Substitutions in a nanobody against a halobacterial DUF192 protein

Target, a DUF192 domain-containing protein from Halobacteria: MLFVHDRPGTHAYVMRDMAFPLDIVFVASNGTVTRIHHAELPPAGTRDSDLTRYRGTGKYVLEVPYGYTNETGISVGDTVDIDGYDG

Starting nanobody, numbered sequentially along the chain: QVQLVESGGGLVQAGGSLRLSCAASGFSISTALMHWYRQAPGKEREWVAAITSRDSLTHYADSVKGRFTISRDNAKNTVYLQMNSLKPEDTAVYYCNVIEPIGVFGYNSYWGQGTQVTVSA

In silico complex, binder last:
Amino acid sequence: MLFVHDRPGTHAYVMRDMAFPLDIVFVASNGTVTRIHHAELPPAGTRDSDLTRYRGTGKYVLEVPYGYTNETGISVGDTVDIDGYDG
Amino acid sequence: QVQLVESGGGLVQAGGSLRLSCAASGFSISTALMHWYRQAPGKEREWVAAITSRDSLTHYADSVKGRFTISRDNAKNTVYLQMNSLKPEDTAVYYCNVIEPIGVFGYNSYWGQGTQVTVSA
């Protein structure tokens, strides 16, 4: 899933009510990957206030299957083509 | 044609072990992200484990950590789930899932037909 923010900035994502883990990828306006989180499912019964905050700076945030960035070799500092996103 | 065939399920007593296999054809697992999922009767399908092709990085759901091990054998084009210390709550149909990258963030997702695991008290 692709999230596009109105402007570049620092954003935080949580794994609320997720059925499966994700790679959360922050991307700058120019297509540079700025942060990657390998976001695991929270323990059962975790309160919203206790959920891990996955923070990063960027204009775009991509949610892909857990391990996808490891599988493809996508790393912080790489330039990616957001227009090629087909998820 | 990508095909995934799960096998190795069956009936086992609590505390026992099973090893599931996911044999892939029409696709090489050496370049794929592989997951195991399970679905108990009347419940949503839940994620169990993942293994990457690069570095064979593994991850597990909390409910199975320390008991289940995902592994791969690229020569046999097969992914395994070794299930130890089985509990009745592990009873489910187990599915393997392949994620085949086709672009930077584009991918195909394929599923097997599943194998039944039943753990008796």
């Amino acid at each position: 899933m692709l999230f596009v923010h109105d402007r570049p900035g620092t954003h935080a994502y949580v794994m609320r009510d997720m059925a499966f883990p994700l790679d959360i990828v922050f991307v700058a306006s120019n297509g540079t990957v700025t942060r990657i989180h390998h976001a695991e499912l929270p323990p059962a019964g975790t309160r919203d206030s206790d959920l891990t905050r996955y923070r990063g700076t960027g204009k775009y945030v991509l949610e892909v299957p857990y391990g996808y960035t490891n599988e493809t070799g996508i790393s912080v500092g790489d330039t990616v083509d957001i227009d090629g996103y087909d998820g | 044609q990508v095909q995934l065939v799960e096998s190795g399920g069956g009936l086992v007593q609590a505390g026992g072990s099973l090893r599931l296999s996911c044999a892939a054809s029409g696709f090489s697992i050496s370049t794929a992200l592989m997951h195991w999922y399970r679905q108990a009767p009347g419940k949503e399908r839940e994620w169990v484990a993942a293994i990457t092709s690069r570095d064979s990085l593994t991850h597990y759901a909390d409910s199975v950590k320390g008991r289940f091990t995902i592994s791969r054998d690229n020569a046999k084009n097969t992914v395994y789930l070794q299930m130890n210390s089985l509990k009745p709550e592990d009873t489910a149909v187990y599915y393997c899932n392949v994620i085949e990258p086709i672009g930077v963030f584009g991918y195909n997702s394929y599923w097997g037909q599943g194998t039944q695991v039943t753990v008796s008290a």

All structures and binding outcomes here are computed predictions, not measurements.

Trial 1. Problem: What does p.Leu33Arg/p.Leu57Ile, in the nanobody's CDR1 and CDR2, do to the starting design? Solution: The variant ranks worse, and the starting design remains the parent. Leu33 rests against target Gly67 and Glu71, and Leu57 against target Asn70. The variant has no reliable pose, but a long, charged arginine may fit poorly where a compact leucine packs.

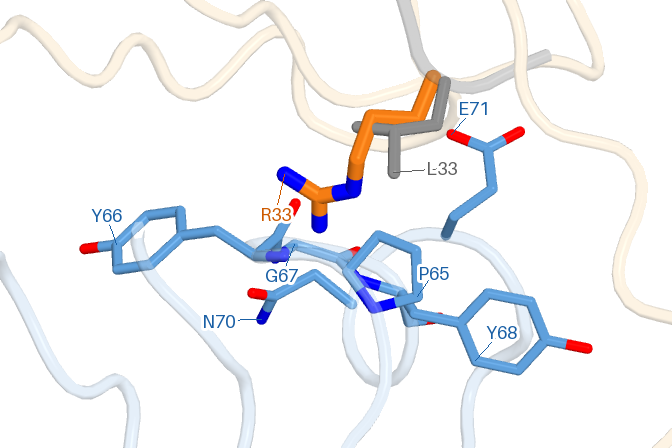
The p.Leu33Arg site near target Gly67 and Glu71, overlaid on the parent's pose, with old side chains gray, new ones orange and target residues blue. Only one of the repeated predictions is pictured each time, with dashes for its possible hydrogen bonds; the text follows the consensus of the predictions, so the two can differ.

Trial 2. Problem: How does the CDR1 pair p.Ala32Val/p.Leu33His fare? Solution: It is a poorer predicted binder. Ala32 only grazes target Glu71, whereas Leu33 packs against it. The variant cannot be placed confidently; a second setback involving Leu33 suggests that its nonpolar packing matters.

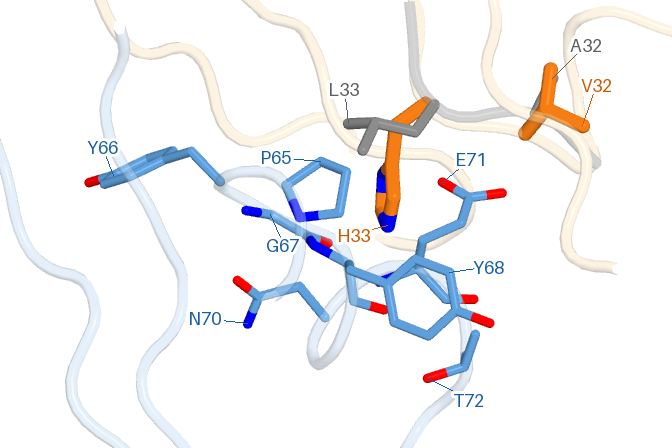
The p.Ala32Val/p.Leu33His sites near target Gly67 and Glu71, overlaid on the parent's pose.

Trial 3. Problem: What follows from p.Thr31Arg/p.Gly106Asp, in CDR1 and CDR3? Solution: The variant ranks better and becomes the parent. Arg31, like threonine, just brushes target Glu71. Asp106 keeps glycine's backbone hydrogen bond to target Tyr68, while nanobody Phe105 stops packing on that tyrosine. These contacts do not explain the gain.

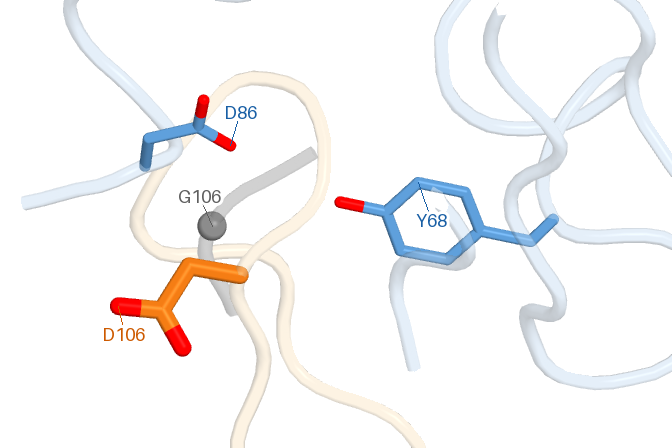
The p.Gly106Asp site with target Tyr68 and Asp86.

Trial 4. Problem: What happens within CDR3 on making p.Gly103Tyr/p.Asp106Asn? Solution: The modelled interface improves, and both substitutions are carried forward. Tyr103 trades glycine's backbone bond to target Tyr68 for packing and a hydrogen bond with target Asp81. Asn106 keeps its bond to Tyr68 and adds hydrogen bonds to the target backbone at Gly84 and Asp86. A neutral amide can donate hydrogen bonds where aspartate cannot, which plausibly suits this acidic stretch, though either substitution could drive the gain.

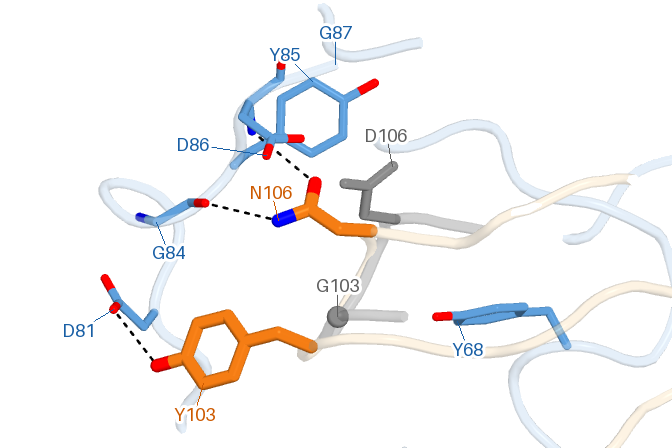
The p.Gly103Tyr/p.Asp106Asn sites with target Tyr68, Asp81, Gly84 and Asp86.

Trial 5. Problem: How does CDR2 respond to p.Ser56Asp/p.Leu57Ile? Solution: The pair is predicted to be tolerated, ranking about level with the parent, which stays. Neither serine nor aspartate at 56 holds a steady contact. Ile57 only skims target Asn70, where leucine packs, so that contact seems to contribute little.

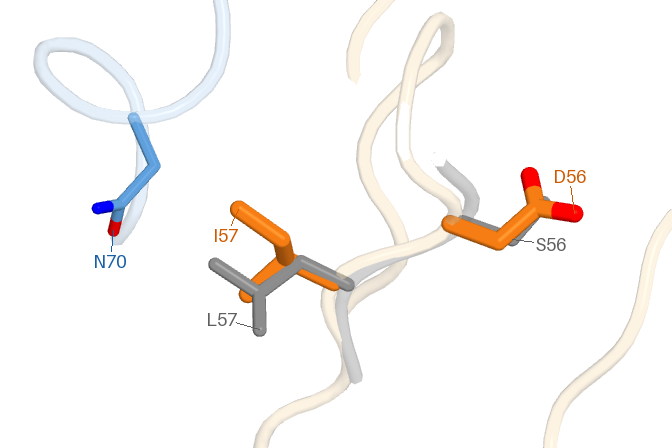
The p.Ser56Asp/p.Leu57Ile sites with target Asn70.

Trial 6. Problem: What about p.Ala32Lys/p.Leu57Ile, spanning CDR1 and CDR2? Solution: This variant ranks worse. Lys32 turns alanine's light touch on target Glu71 into a backbone hydrogen bond, but forms no salt bridge, and Ile57 loses target Asn70. Since trial 5 tolerates isoleucine, lysine is the likelier cause.

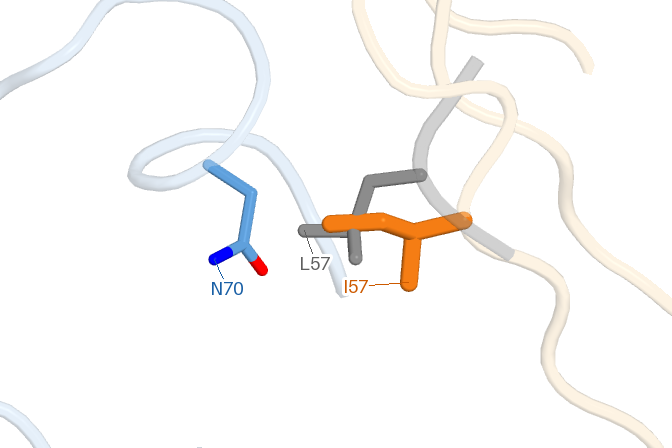
The p.Leu57Ile site with target Asn70.

Trial 7. Problem: What is the effect of p.Pro101Thr/p.Tyr107Lys in CDR3? Solution: It is predicted to be severely damaging. In the parent, Pro101 packs on target Tyr68 and Thr72, and Tyr107 on target Pro65 and Tyr68. No dependable pose remains, perhaps because two rings flanking the target's tyrosine give way to more flexible, polar residues.

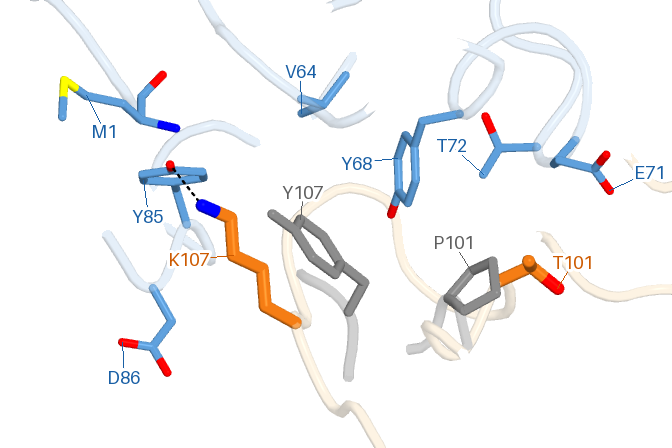
The p.Pro101Thr/p.Tyr107Lys sites with target Val64, Tyr68 and Thr72.

Trial 8. Problem: Where does p.Ala32Lys/p.Leu57Asn stand against the parent? Solution: It is a poorer predicted binder. Lys32 again bonds to target Glu71 through its backbone, and Asn57 has no lasting contact with target Asn70. An added hydrogen bond evidently does not guarantee a better design.

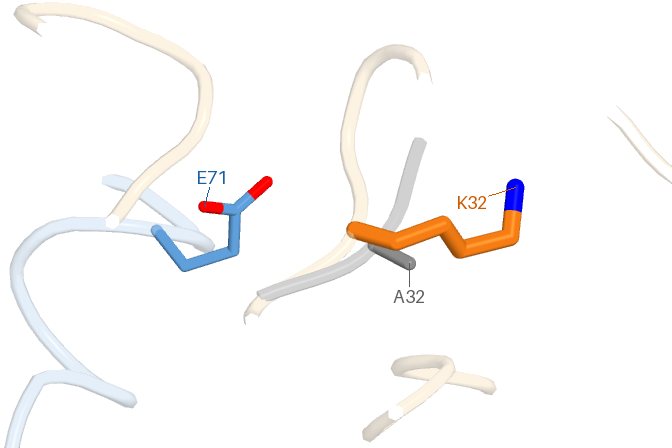
The p.Ala32Lys site with target Glu71.

Trial 9. Problem: How does CDR3 take p.Asn106Trp/p.Tyr107Pro? Solution: The modelled interface deteriorates sharply, leaving no trustworthy pose. Tryptophan is probably too bulky to reproduce asparagine's bonds to target Gly84 and Asp86. Proline removes the aromatic ring lying on target Pro65 and Tyr68, and also constrains the loop's backbone.

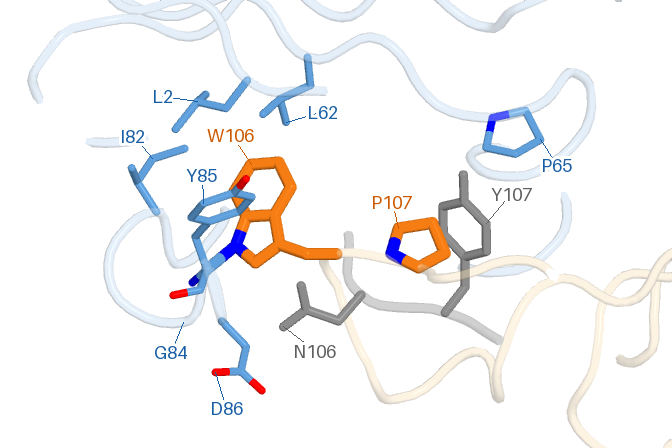
The p.Asn106Trp/p.Tyr107Pro sites with target Pro65, Gly84 and Asp86.

Trial 10. Problem: What comes of p.Arg31Glu/p.Ile99Glu, in CDR1 and CDR3? Solution: The design ranks far worse. Arg31 is marginal to the interface, but Ile99 packs on target Pro65 and Tyr68. The variant's placement is uncertain; a carboxylate against those rings is probably costly, and Glu31 might also repel target Glu71.

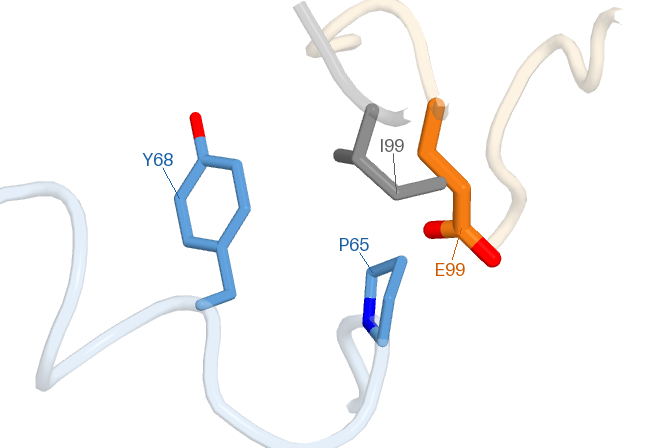
The p.Ile99Glu site with target Pro65 and Tyr68, overlaid on the parent's pose.

Trial 11. Problem: What does p.Ala32His/p.Asn106Trp do? Solution: It gives a much poorer predicted binder, without a confident pose. Histidine adds bulk beside target Glu71, while tryptophan replaces the amide that bonds to target Gly84 and Asp86. Trp106 is shared with trial 9, making it a suspect, though it is never tested alone.

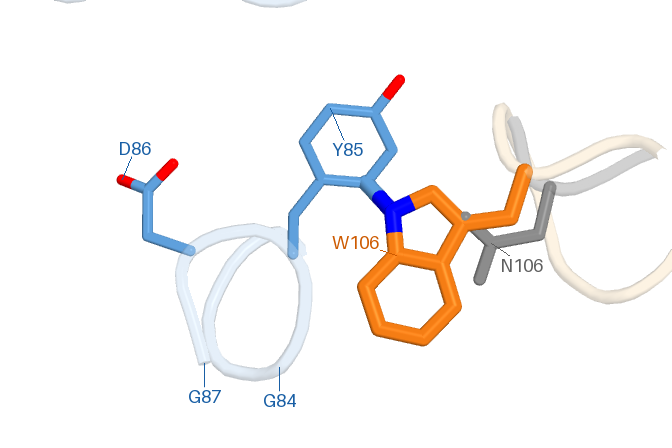
The p.Asn106Trp site with target Gly84, Tyr85 and Asp86.

Trial 12. Problem: How does p.Ser56Asp/p.Val104Met, in CDR2 and CDR3, compare? Solution: It is predicted to be advantageous and becomes the parent. Met104 retains valine's backbone bond to target Tyr68 and its packing on Val80, and now reaches Asp81 too. Nanobody Asn106 gains packing on target Asp86, while Phe105 loses target Ile82. Asp56 still holds no contact, so methionine's longer, flexible chain is the more plausible contributor.

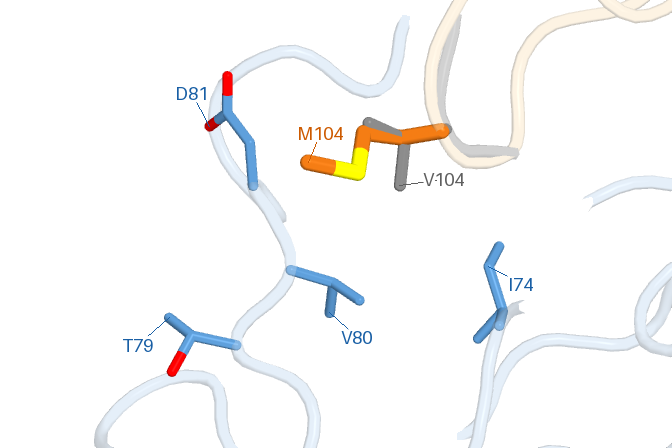
The p.Val104Met site with target Ile74, Val80 and Asp81.

Trial 13. Problem: What does p.Ala32Lys/p.Leu57Ile do in this parent? Solution: The modelled interface deteriorates. Lys32 merely grazes target Glu71, as alanine does, and Ile57 leaves target Asn70. Farther away, target Asp81 loses its hydrogen bond with Tyr103 and its packing with Met104, suggesting that the effect spreads to CDR3.

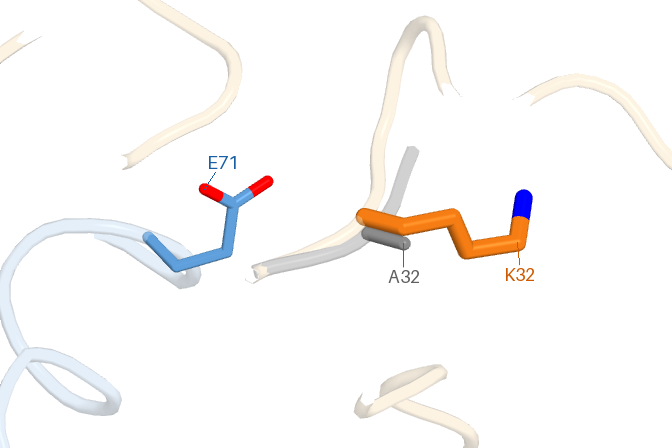
The p.Ala32Lys site with target Glu71.

Trial 14. Problem: What results from p.Pro101Ile/p.Met104Trp in CDR3? Solution: The variant ranks far worse. Both residues keep their predecessors' contacts, with Ile101 adding target Glu71 and Trp104 adding target Ile74. However, nanobody Phe105 loses target Val64, and Asn106 loses its bond and packing with target Asp86. Extra bulk, or the loss of proline's rigidity, may displace the rest of the loop.

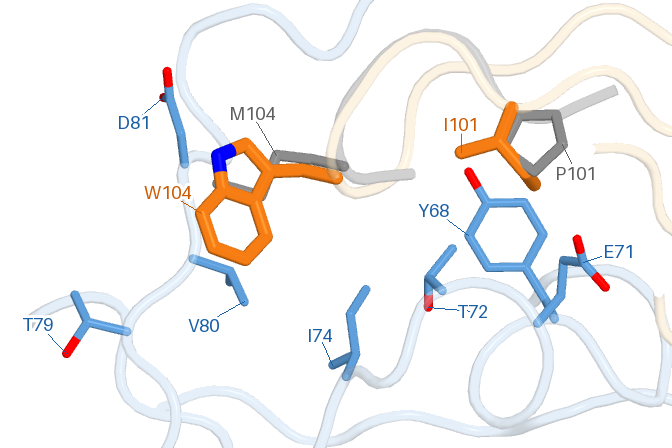
The p.Pro101Ile/p.Met104Trp sites with target Tyr68, Glu71, Ile74 and Val80.

Trial 15. Problem: How does p.Leu57Phe/p.Tyr107Asn, in CDR2 and CDR3, fare? Solution: It is predicted to be very damaging, and no reliable pose emerges. Phenylalanine enlarges the side chain next to target Asn70, while asparagine probably cannot cover target Pro65 and Tyr68 as tyrosine does. Trials 7 and 9 likewise point to Tyr107.

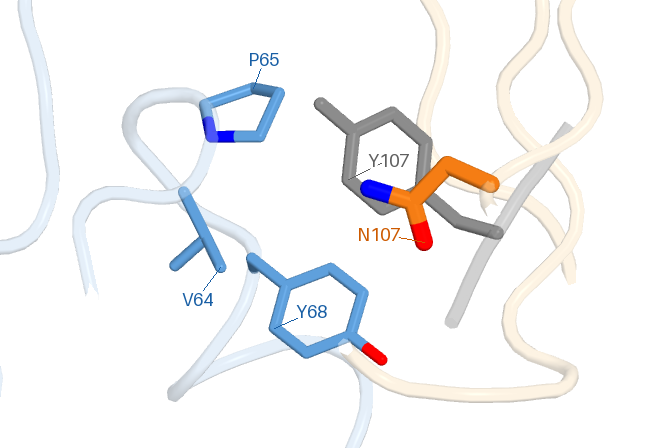
The p.Tyr107Asn site with target Pro65 and Tyr68.

Trial 16. Problem: What happens with p.Arg54Asp/p.Pro101Asp, in CDR2 and CDR3? Solution: The modelled interface deteriorates greatly. Arg54 lightly touches the target from Asn70 to Gly73, and Pro101 packs on target Tyr68 and Thr72. The variant has no convincing pose, possibly because it loses proline's ring and brings two negative charges near target Glu71.

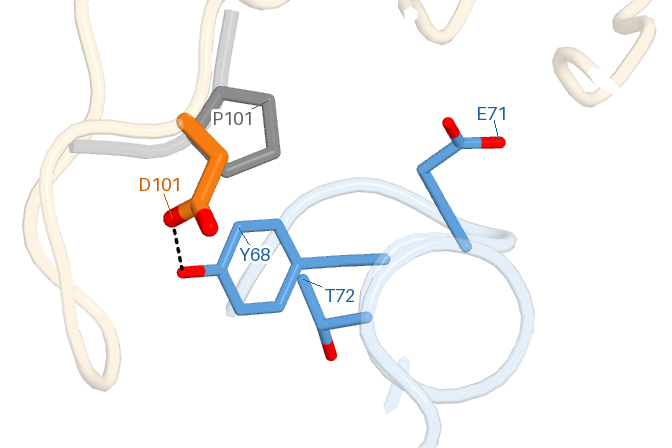
The p.Pro101Asp site with target Tyr68, Glu71 and Thr72.

Trial 17. Problem: What is the effect of p.Leu33His/p.Asn106Lys, in CDR1 and CDR3? Solution: The design is a far poorer predicted binder, with an unresolved pose. Histidine replaces the leucine lying on target Gly67, Tyr68 and Glu71. Lysine complements the charge of target Asp86, but is probably too long to mimic asparagine's bonds to the target backbone.

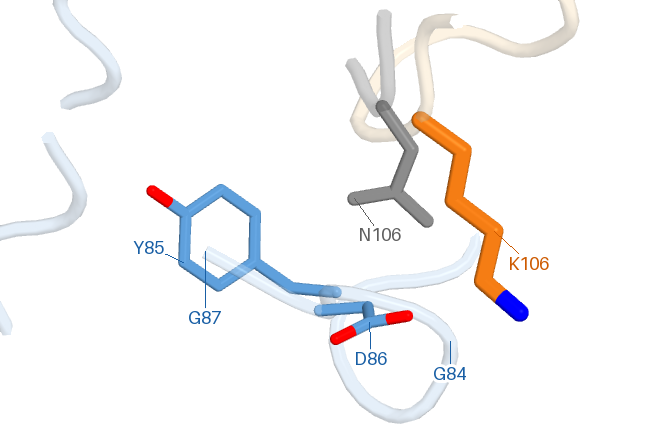
The p.Asn106Lys site with target Gly84, Tyr85 and Asp86.

Trial 18. Problem: How does CDR3 respond to p.Ile99Tyr/p.Pro101Phe? Solution: The variant ranks far worse. Tyr99 keeps target Pro65 and Phe101 keeps target Thr72, but both lose target Tyr68. Nanobody Phe105 now packs on that tyrosine, and Tyr103 bonds to the backbone of target Gly84, while Tyr103 and Met104 both leave target Asp81. The larger rings appear to rearrange the loop.

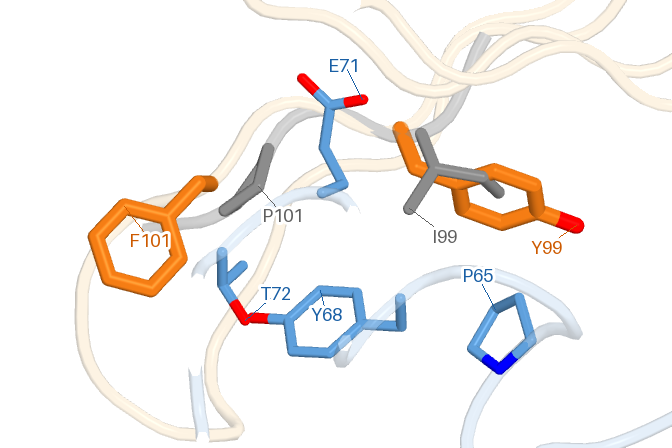
The p.Ile99Tyr/p.Pro101Phe sites with target Pro65, Tyr68 and Thr72.

The best design is that of trial 12, carrying p.Thr31Arg/p.Ser56Asp/p.Gly103Tyr/p.Val104Met/p.Gly106Asn. It ranks far better than the start, and its predicted interface is moderately confident.

Final nanobody: QVQLVESGGGLVQAGGSLRLSCAASGFSISRALMHWYRQAPGKEREWVAAITSRDDLTHYADSVKGRFTISRDNAKNTVYLQMNSLKPEDTAVYYCNVIEPIYMFNYNSYWGQGTQVTVSA

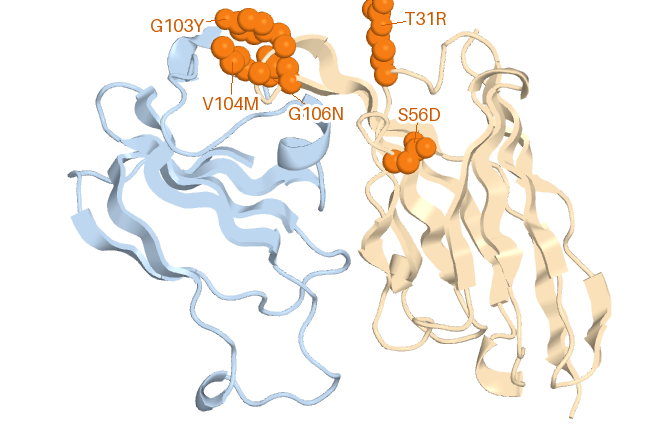
The final complex, with the target pale blue, the nanobody pale orange and side chains that differ from the start as orange spheres.

What does this target want? The predictions favor a CDR3 fitted around target Tyr68, with compact, nonpolar Ile99 and Pro101, aromatic Tyr107, and backbone hydrogen bonds from positions 104 and 106. Phe105, never substituted, sits among target Val25, Leu62, Val64, Ile74, Val80 and Tyr85. Along the target's acidic stretch from Asp81 to Asp86, the predictions favor neutral hydrogen-bond donors, Tyr103 and Asn106, with flexible Met104 on target Val80. Outside CDR3, they favor nonpolar Leu33 and small Ala32 beside target Glu71, while positions 56 and 57 seem more forgiving.

The predictions disfavor charged or larger residues at nanobody positions 99 and 101, tryptophan at 104 or 106, lysine at 32 or 106, and replacement of Leu33 or Tyr107. Because every trial changes two residues, these preferences for individual positions remain inferences.